# A Nanobody Against Microbulbifer Thermonuclease

The starting design is a nanobody (VHH) that sets all three of its binding loops, the CDRs, against a mostly helical face of thermonuclease from Microbulbifer. All structures and binding outcomes here are computational estimates, not measurements.

Target sequence: MKKLLLLCVFSTTLQAAPLTNFQIIDGDTVHGYIGSEYTEIRLQCIDAPETYPSTQSHGPESTQTLIDLLSYGPVDFQSTGRDQYGRETGYLFVNGYNINQEMVARGAAWNYAYYCGNKFELEQDIAYYSNLGLWEDSAPKDPYCFRKNLDRDFCYYNPENNFVLDD

Starting binder: QVQLVESGGGLVRTGGSLRLSCAASGSSSFILFAKWYRQAPGLQREWIATILTLSFTEYASSVEGRFTGSRENEETVYLYLNNLEPEDTAVYYCEVFDRRTKKSYWGQGTQVTVSS

Folding the sequences together gives this model.
């Protein structure tokens, strides 16, 4: 008798679950419930202008943009892991749209290149060259640099350094 | 240089639909975002839509709910015109910002005529 080797191909599709009774804390942080479990969520691959303890330019507007985007329908959360503070990291979806991506495209958050490389670099370029949201400022500062009171070249976006734009 | 060609215009009855196309060509063209305008005879050019992302397109109030912008790929965007009215008769233009050249480019326009 030939043994049939059943290859179980596990789909690599990431599972998402409803996020309910949620509160938007700032432009990259949401608290709410996955089922009955209270969950603190950090939106992965984006970095929003600060609102606490000090307010960065466009911090409140970033928070309001996230509020608006999450108001368009039921919110699903796709977990990618936990950070060093125990928060769940991942992506939010509304009506099939990636909300992390939309935050960057609208100039409500930066592409977090340190952790995610060029993941939302196209969306950041859209917002940058359209002068949307935080890119209305003449010299927007990276939120990390704002938190650390740094003023270095790496604190400022330079699209000429983008990998995709080879000359 | 990036060159743009609008197409898809024509004659259509009131209530009809058209799909306008804006296609960029040239070495290394890459549409970052696009804007649609129209100009009726004797009137100023009017902005009608900006296509940023699949989920983020802005519209003038005169066309919101009837027109839908979309991106096909790096070189082509569309404007879907639905429920057309005689007042929509105009030459339609696209303007694109090219990611590689960091410049804006215009097409020659495509005529849309809506008959009663």
């Amino acid at each position: 008798m030939k043994k049939l080797l059943l290859l179980c191909v596990f789909s690599t599709t990431l599972q998402a679950a409803p996020l309910t009774n949620f509160q938007i804390i700032d432009g990259d942080t949401v608290h709410g419930y996955i089922g009955s479990e209270y969950t603190e969520i950090r939106l992965q691959c984006i970095d929003a202008p600060e609102t606490y303890p000090s307010t960065q330019s466009h911090g409140p507007e970033s928070t309001q943009t996230l509020i608006d985007l999450l108001s368009y329908g039921p919110v699903d959360f796709q977990s990618t892991g936990r950070d060093q503070y125990g928060r769940e990291t991942g992506y939010l979806f509304v009506n099939g749209y990636n909300i992390n991506q939309e935050m960057v495209a609208r100039g409500a958050a930066w592409n977090y290149a340190y952790y995610c490389g060029n993941k939302f670099e196209l969306e950041q370029d859209i917002a940058y060259y359209s002068n949307l949201g935080l890119w209305e400022d003449s010299a927007p500062k990276d939120p990390y640099c704002f938190r650390k009171n740094l003023d270095r070249d790496f604190c400022y976006y330079n699209p000429e350094n983008n990998f995709v734009l080879d000359d | 240089q990036v060159q743009l060609v609008e197409s898809g215009g024509g004659l259509v009855r009131t209530g009809g639909s058209l799909r306008l196309s804006c296609a960029a060509s040239g070495s290394s063209s890459f549409i970052l975002f696009a804007k649609w305008y129209r100009q009726a005879p004797g009137l100023q050019r009017e902005w009608i839509a900006t296509i940023l992302t699949l989920s983020f397109t802005e519209y003038a109030s005169s066309v919101e709910g009837r027109f839908t912008g979309s991106r096909e790929n790096e070189e082509t965007v569309y404007l879907y015109l639905n429920n057309l009215e005689p007042e929509d008769t105009a030459v339609y233009y696209c303007e694109v910002f090219d990611r590689r050249t960091k410049k804006s480019y215009w097409g020659q326009g495509t005529q849309v005529t809506v008959s009663s």

Numbering runs sequentially along each chain, not by an antibody scheme. The binder's CDR1 and CDR3 gather around the target helix spanning Glu121 to Ser130, while CDR2 reaches across to target Tyr97, Glu102 and Arg106. Each round starts from the best design so far and is compared with it.

## The helical face and its CDR2 flank

Problem 1. Binder Leu32 rests against target Asp125, Ile126 and Tyr129. What does p.Leu32Trp do?

Solution. The variant is predicted to bind far more weakly and is dropped. It has no reliable placement on the target, perhaps because tryptophan is too bulky for this spot.

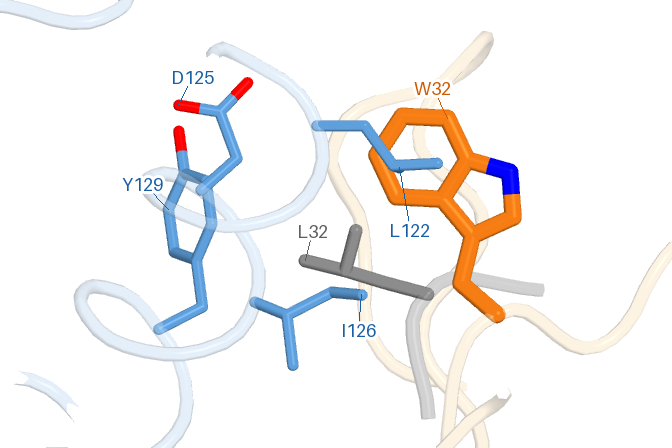
The edit p.Leu32Trp, with the old side chain gray, the new one orange, and target Leu122, Asp125, Ile126 and Tyr129 blue. In every panel, a dashed line is a polar contact in that particular model; the text goes by what most predictions agree on, which may be fewer bonds.

Problem 2. Binder Phe97 lies against target Tyr129. How does p.Phe97Trp fare?

Solution. It comes out far behind in the prediction, so Phe97 stays. No dependable complex emerges, suggesting that the larger ring system does not fit.

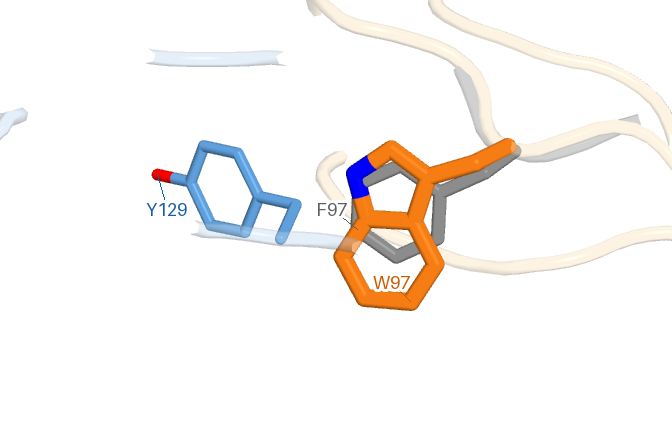
The edit p.Phe97Trp beside target Tyr129.

Problem 3. Binder Ser55 touches target Tyr97 and hydrogen-bonds to target Glu102. What follows from p.Ser55Lys?

Solution. The edit is predicted to destabilize the complex and is discarded. Lysine keeps the tyrosine contact but loses the hydrogen bond, and its long, positive side chain may sit poorly near target Arg106.

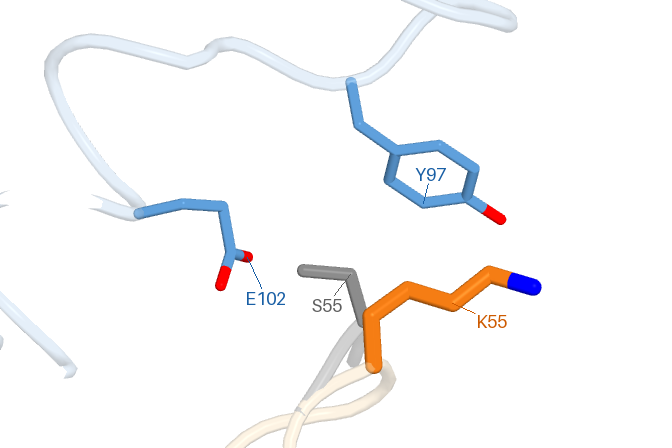
The edit p.Ser55Lys with target Tyr97 and Glu102.

Problem 4. What happens when p.Phe97Asp replaces the binder ring that meets target Tyr129?

Solution. Predicted binding is much weaker, and the edit is dropped. The binder's position becomes uncertain, plausibly because a short carboxylate offers little packing surface and is costly to bury.

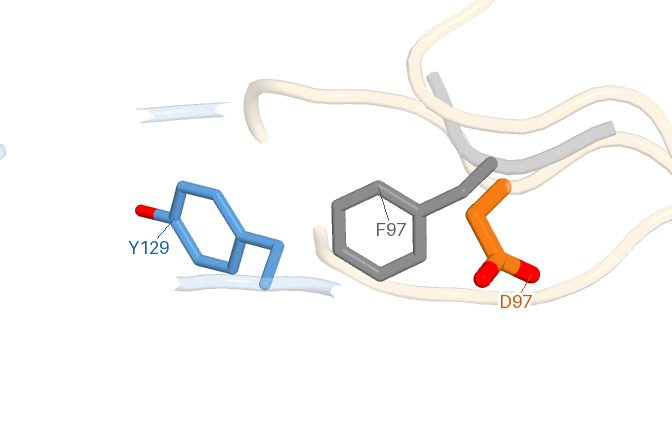
The p.Phe97Asp variant laid onto the earlier design's pose, beside target Tyr129.

Problem 5. Binder Arg99 forms salt bridges with target Glu121 and Asp125 and touches target Leu122 and Val164. What is the effect of p.Arg99Ile?

Solution. It is predicted to destabilize the complex greatly, so Arg99 remains. No trustworthy arrangement is found. Isoleucine cannot pair with the acidic residues, which probably costs the loop an anchor.

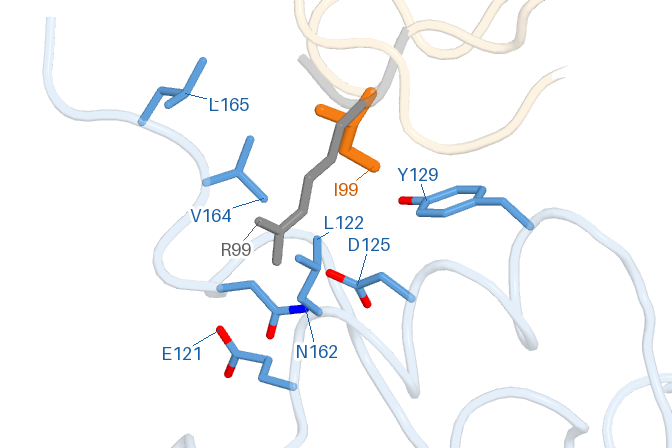
The edit p.Arg99Ile among target residues including Glu121, Leu122, Asp125 and Val164.

Problem 6. Binder Lys102 lies along target Tyr129 and Glu160. How does p.Lys102Asp compare?

Solution. The prediction puts it far behind, and it is set aside. The binding geometry is unresolved, but aspartate may be repelled by target Glu160 while offering the tyrosine little nonpolar surface.

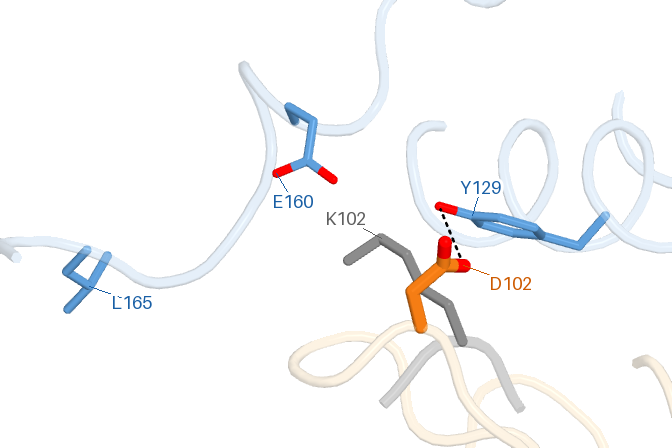
The edit p.Lys102Asp with target Tyr129, Glu160 and Leu165.

Problem 7. With p.Phe97Leu, the binder ring against target Tyr129 becomes a branched hydrocarbon. What results?

Solution. This variant is predicted to bind much more weakly and is not kept. It too lacks a credible placement. With tryptophan, aspartate and leucine all behind, the site seems to need phenylalanine's size and flat shape.

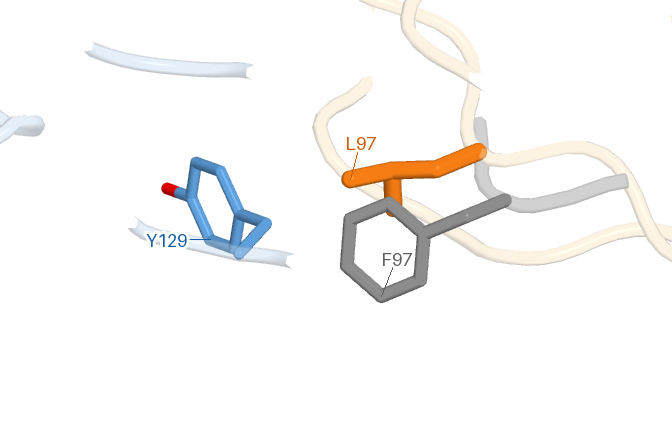
The edit p.Phe97Leu next to target Tyr129.

Problem 8. Binder Phe33 covers target Tyr129 and Ser130. What does p.Phe33Arg bring?

Solution. A large destabilization is predicted, so Phe33 stays. No clear binding mode appears, and a flexible, charged side chain probably cannot reproduce the ring's packing.

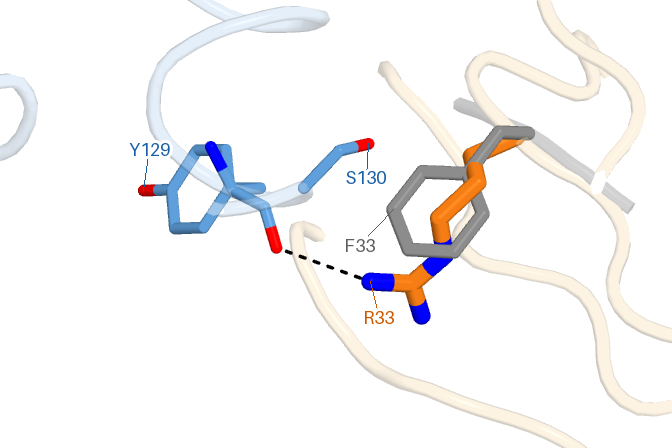
The edit p.Phe33Arg with target Tyr129 and Ser130.

Problem 9. Binder Leu54 only grazes target Tyr97. How does p.Leu54Pro fare?

Solution. The variant is predicted to bind more tightly and becomes the best design so far. Proline makes the same marginal contact, so contacts do not explain the gain. Its ring restricts the backbone and may steady CDR2.

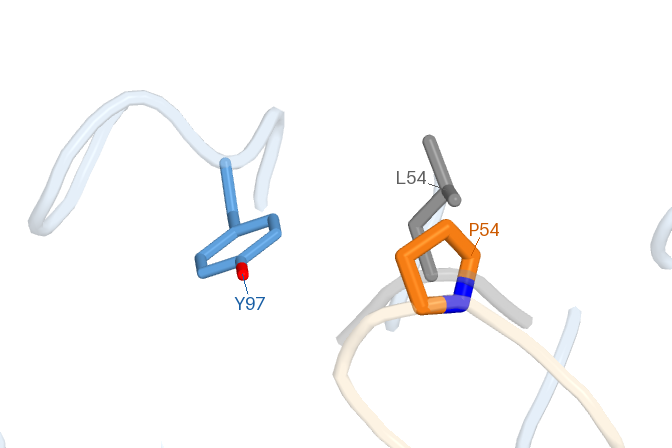
The edit p.Leu54Pro near target Tyr97.

## Around target Ile126

Problem 10. Binder Leu32 sits against target Asp125, Ile126 and Tyr129. What happens with p.Leu32Asn?

Solution. It falls far behind in the prediction and is discarded. The complex cannot be modelled with confidence. Asparagine is about leucine's size but polar, so together with the tryptophan result this suggests a need for a medium, nonpolar side chain.

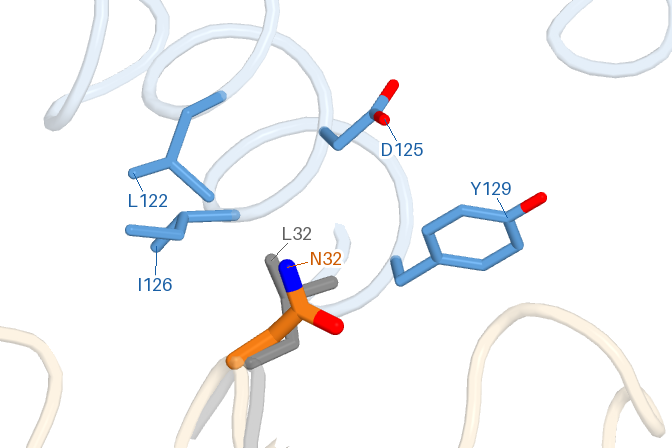
The p.Leu32Asn variant laid onto the earlier design's pose, with target Leu122, Asp125, Ile126 and Tyr129.

Problem 11. Binder Leu52 contacts target Ile126 and Leu132. What does p.Leu52Tyr do?

Solution. It is predicted to stabilize the complex greatly and is carried forward with Pro54. Tyrosine keeps both contacts and also reaches target Ser130, which binder Phe33 touches again, as at the start. The broader ring probably fills space that leucine leaves open.

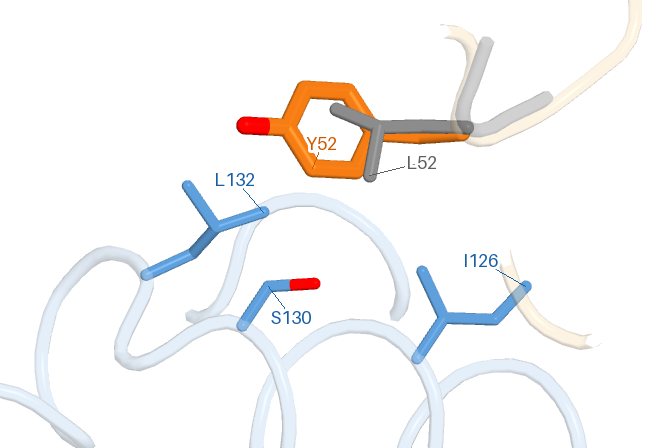
The edit p.Leu52Tyr with target Ile126, Ser130 and Leu132.

## The loop margins and the CDR2 patch

Problem 12. Binder Ser28, in CDR1, has no lasting contact with the target. What follows from p.Ser28Asp?

Solution. Predicted binding is essentially unchanged, and Ser28 is retained. Aspartate finds no steady partner either and presumably faces solvent.

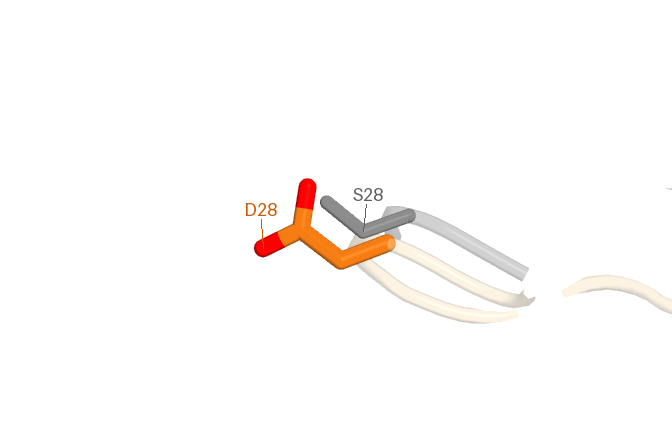
The edit p.Ser28Asp, with no target residue close enough to draw.

Problem 13. Binder Ser104, in CDR3, makes no consistent target contact. How does p.Ser104Asn compare?

Solution. It comes out about level in the prediction and is not adopted. Asparagine likewise stays unengaged, and binder Arg99 regains its contact with target Val164 to no evident benefit.

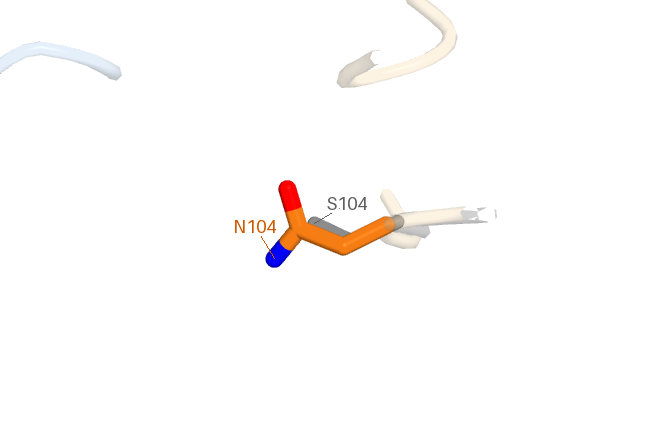
The edit p.Ser104Asn, with no target residue within drawing range.

Problem 14. Binder Ser28 has no steady partner, Tyr52 meets target Ile126, Ser130 and Leu132, and binder Phe56 now touches target Arg106 and Leu132. What do p.Ser28Asn, p.Tyr52Leu and p.Phe56Tyr do together?

Solution. The variant is predicted to bind far more weakly, and all three edits are dropped. Binder Asn28 brushes target Asp166, Leu52 loses target Ser130, and Tyr56 loses target Leu132, although binder Ser55 gains a backbone hydrogen bond to target Arg106. Round 11 makes the return to leucine a likely cause, but the other edits may contribute.

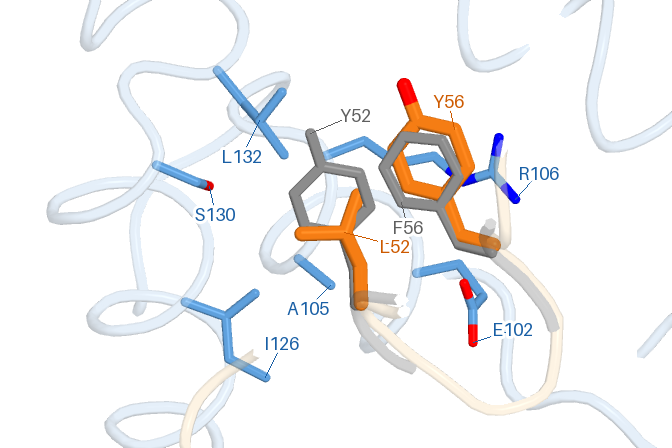
The edits p.Tyr52Leu and p.Phe56Tyr among target residues including Arg106, Ile126, Ser130 and Leu132.

Problem 15. Binder Ser29 and Asp98 lack steady target contacts, while Ser55 touches target Tyr97 and hydrogen-bonds to target Glu102. What comes of combining p.Ser29Ala, p.Ser55Ala and p.Asp98Asn?

Solution. The combination comes out ahead in the prediction and becomes the best design so far. Binder Ala29 and Asn98 remain unengaged. Ala55 nestles against target Tyr97 and Glu102 and makes a backbone hydrogen bond to target Arg106, while binder Thr53 now touches and hydrogen-bonds to that glutamate. This rearrangement may explain the gain, though no edit can be credited alone. It also suggests that lysine's trouble in round 3 goes beyond losing serine's hydroxyl.

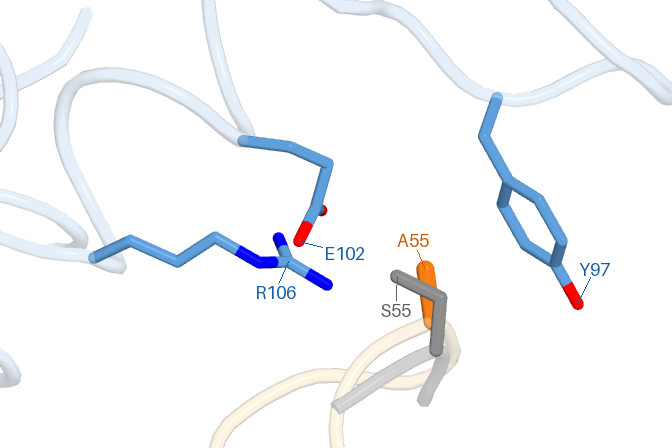
The edit p.Ser55Ala with target Tyr97, Glu102 and Arg106.

## Between target Tyr129 and Glu160

Problem 16. Binder Lys102 still lies along target Tyr129 and Glu160. What is the effect of p.Lys102Ile?

Solution. The variant is predicted to bind about as tightly, so lysine stays. Isoleucine keeps target Tyr129 and trades Glu160 for Phe163, while binder Lys103 gains a salt bridge with target Asp166. Positive charge thus seems dispensable at binder position 102, and aspartate's penalty more likely reflects its negative charge or poor packing.

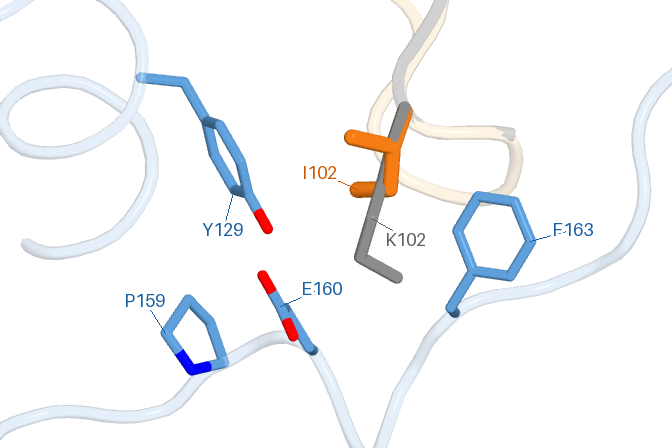
The edit p.Lys102Ile with target Tyr129, Pro159, Glu160 and Phe163.

## The whole interface

The overall best design comes from round 15 and carries p.Ser29Ala, p.Leu52Tyr, p.Leu54Pro, p.Ser55Ala and p.Asp98Asn. It is predicted to bind far more tightly than the starting design, with a confidently modelled interface.

Final binder: QVQLVESGGGLVRTGGSLRLSCAASGSSAFILFAKWYRQAPGLQREWIATIYTPAFTEYASSVEGRFTGSRENEETVYLYLNNLEPEDTAVYYCEVFNRRTKKSYWGQGTQVTVSS

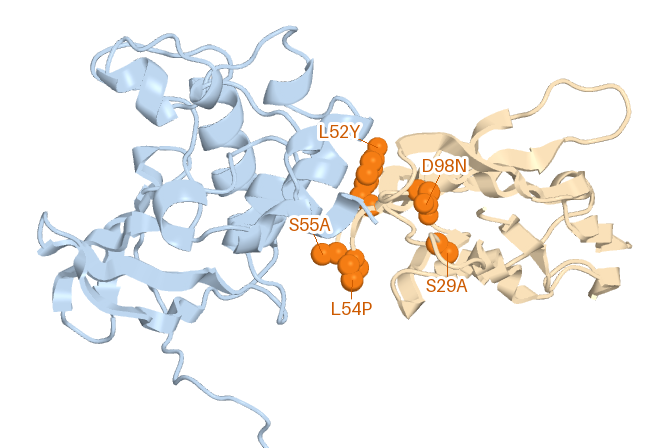
The whole final complex, with the target pale blue, the binder pale orange, and side chains that differ from the start as orange spheres.

The predictions favor a binder that surrounds target Tyr129 with well-fitted nonpolar side chains: leucine at binder position 32 and phenylalanine at 33 and 97. Binder position 102 accepts lysine or isoleucine, and Arg99 supplies a positive partner for target Glu121 and Asp125. Binder Phe30 covers target Leu122, though its importance is untested.

In CDR2, they favor tyrosine at 52 over target Ile126 and Leu132, and proline at 54. A small residue suits position 55, with alanine favored only as part of a combination, and the neighbouring Thr53 and Phe56 engage target Glu102 and Arg106, respectively.

The predictions argue against tryptophan or asparagine at binder position 32, arginine at 33, lysine at 55, any tested replacement at 97, loss of the salt bridges at 99, and aspartate at 102. The single edits at peripheral positions 28 and 104 make little predicted difference.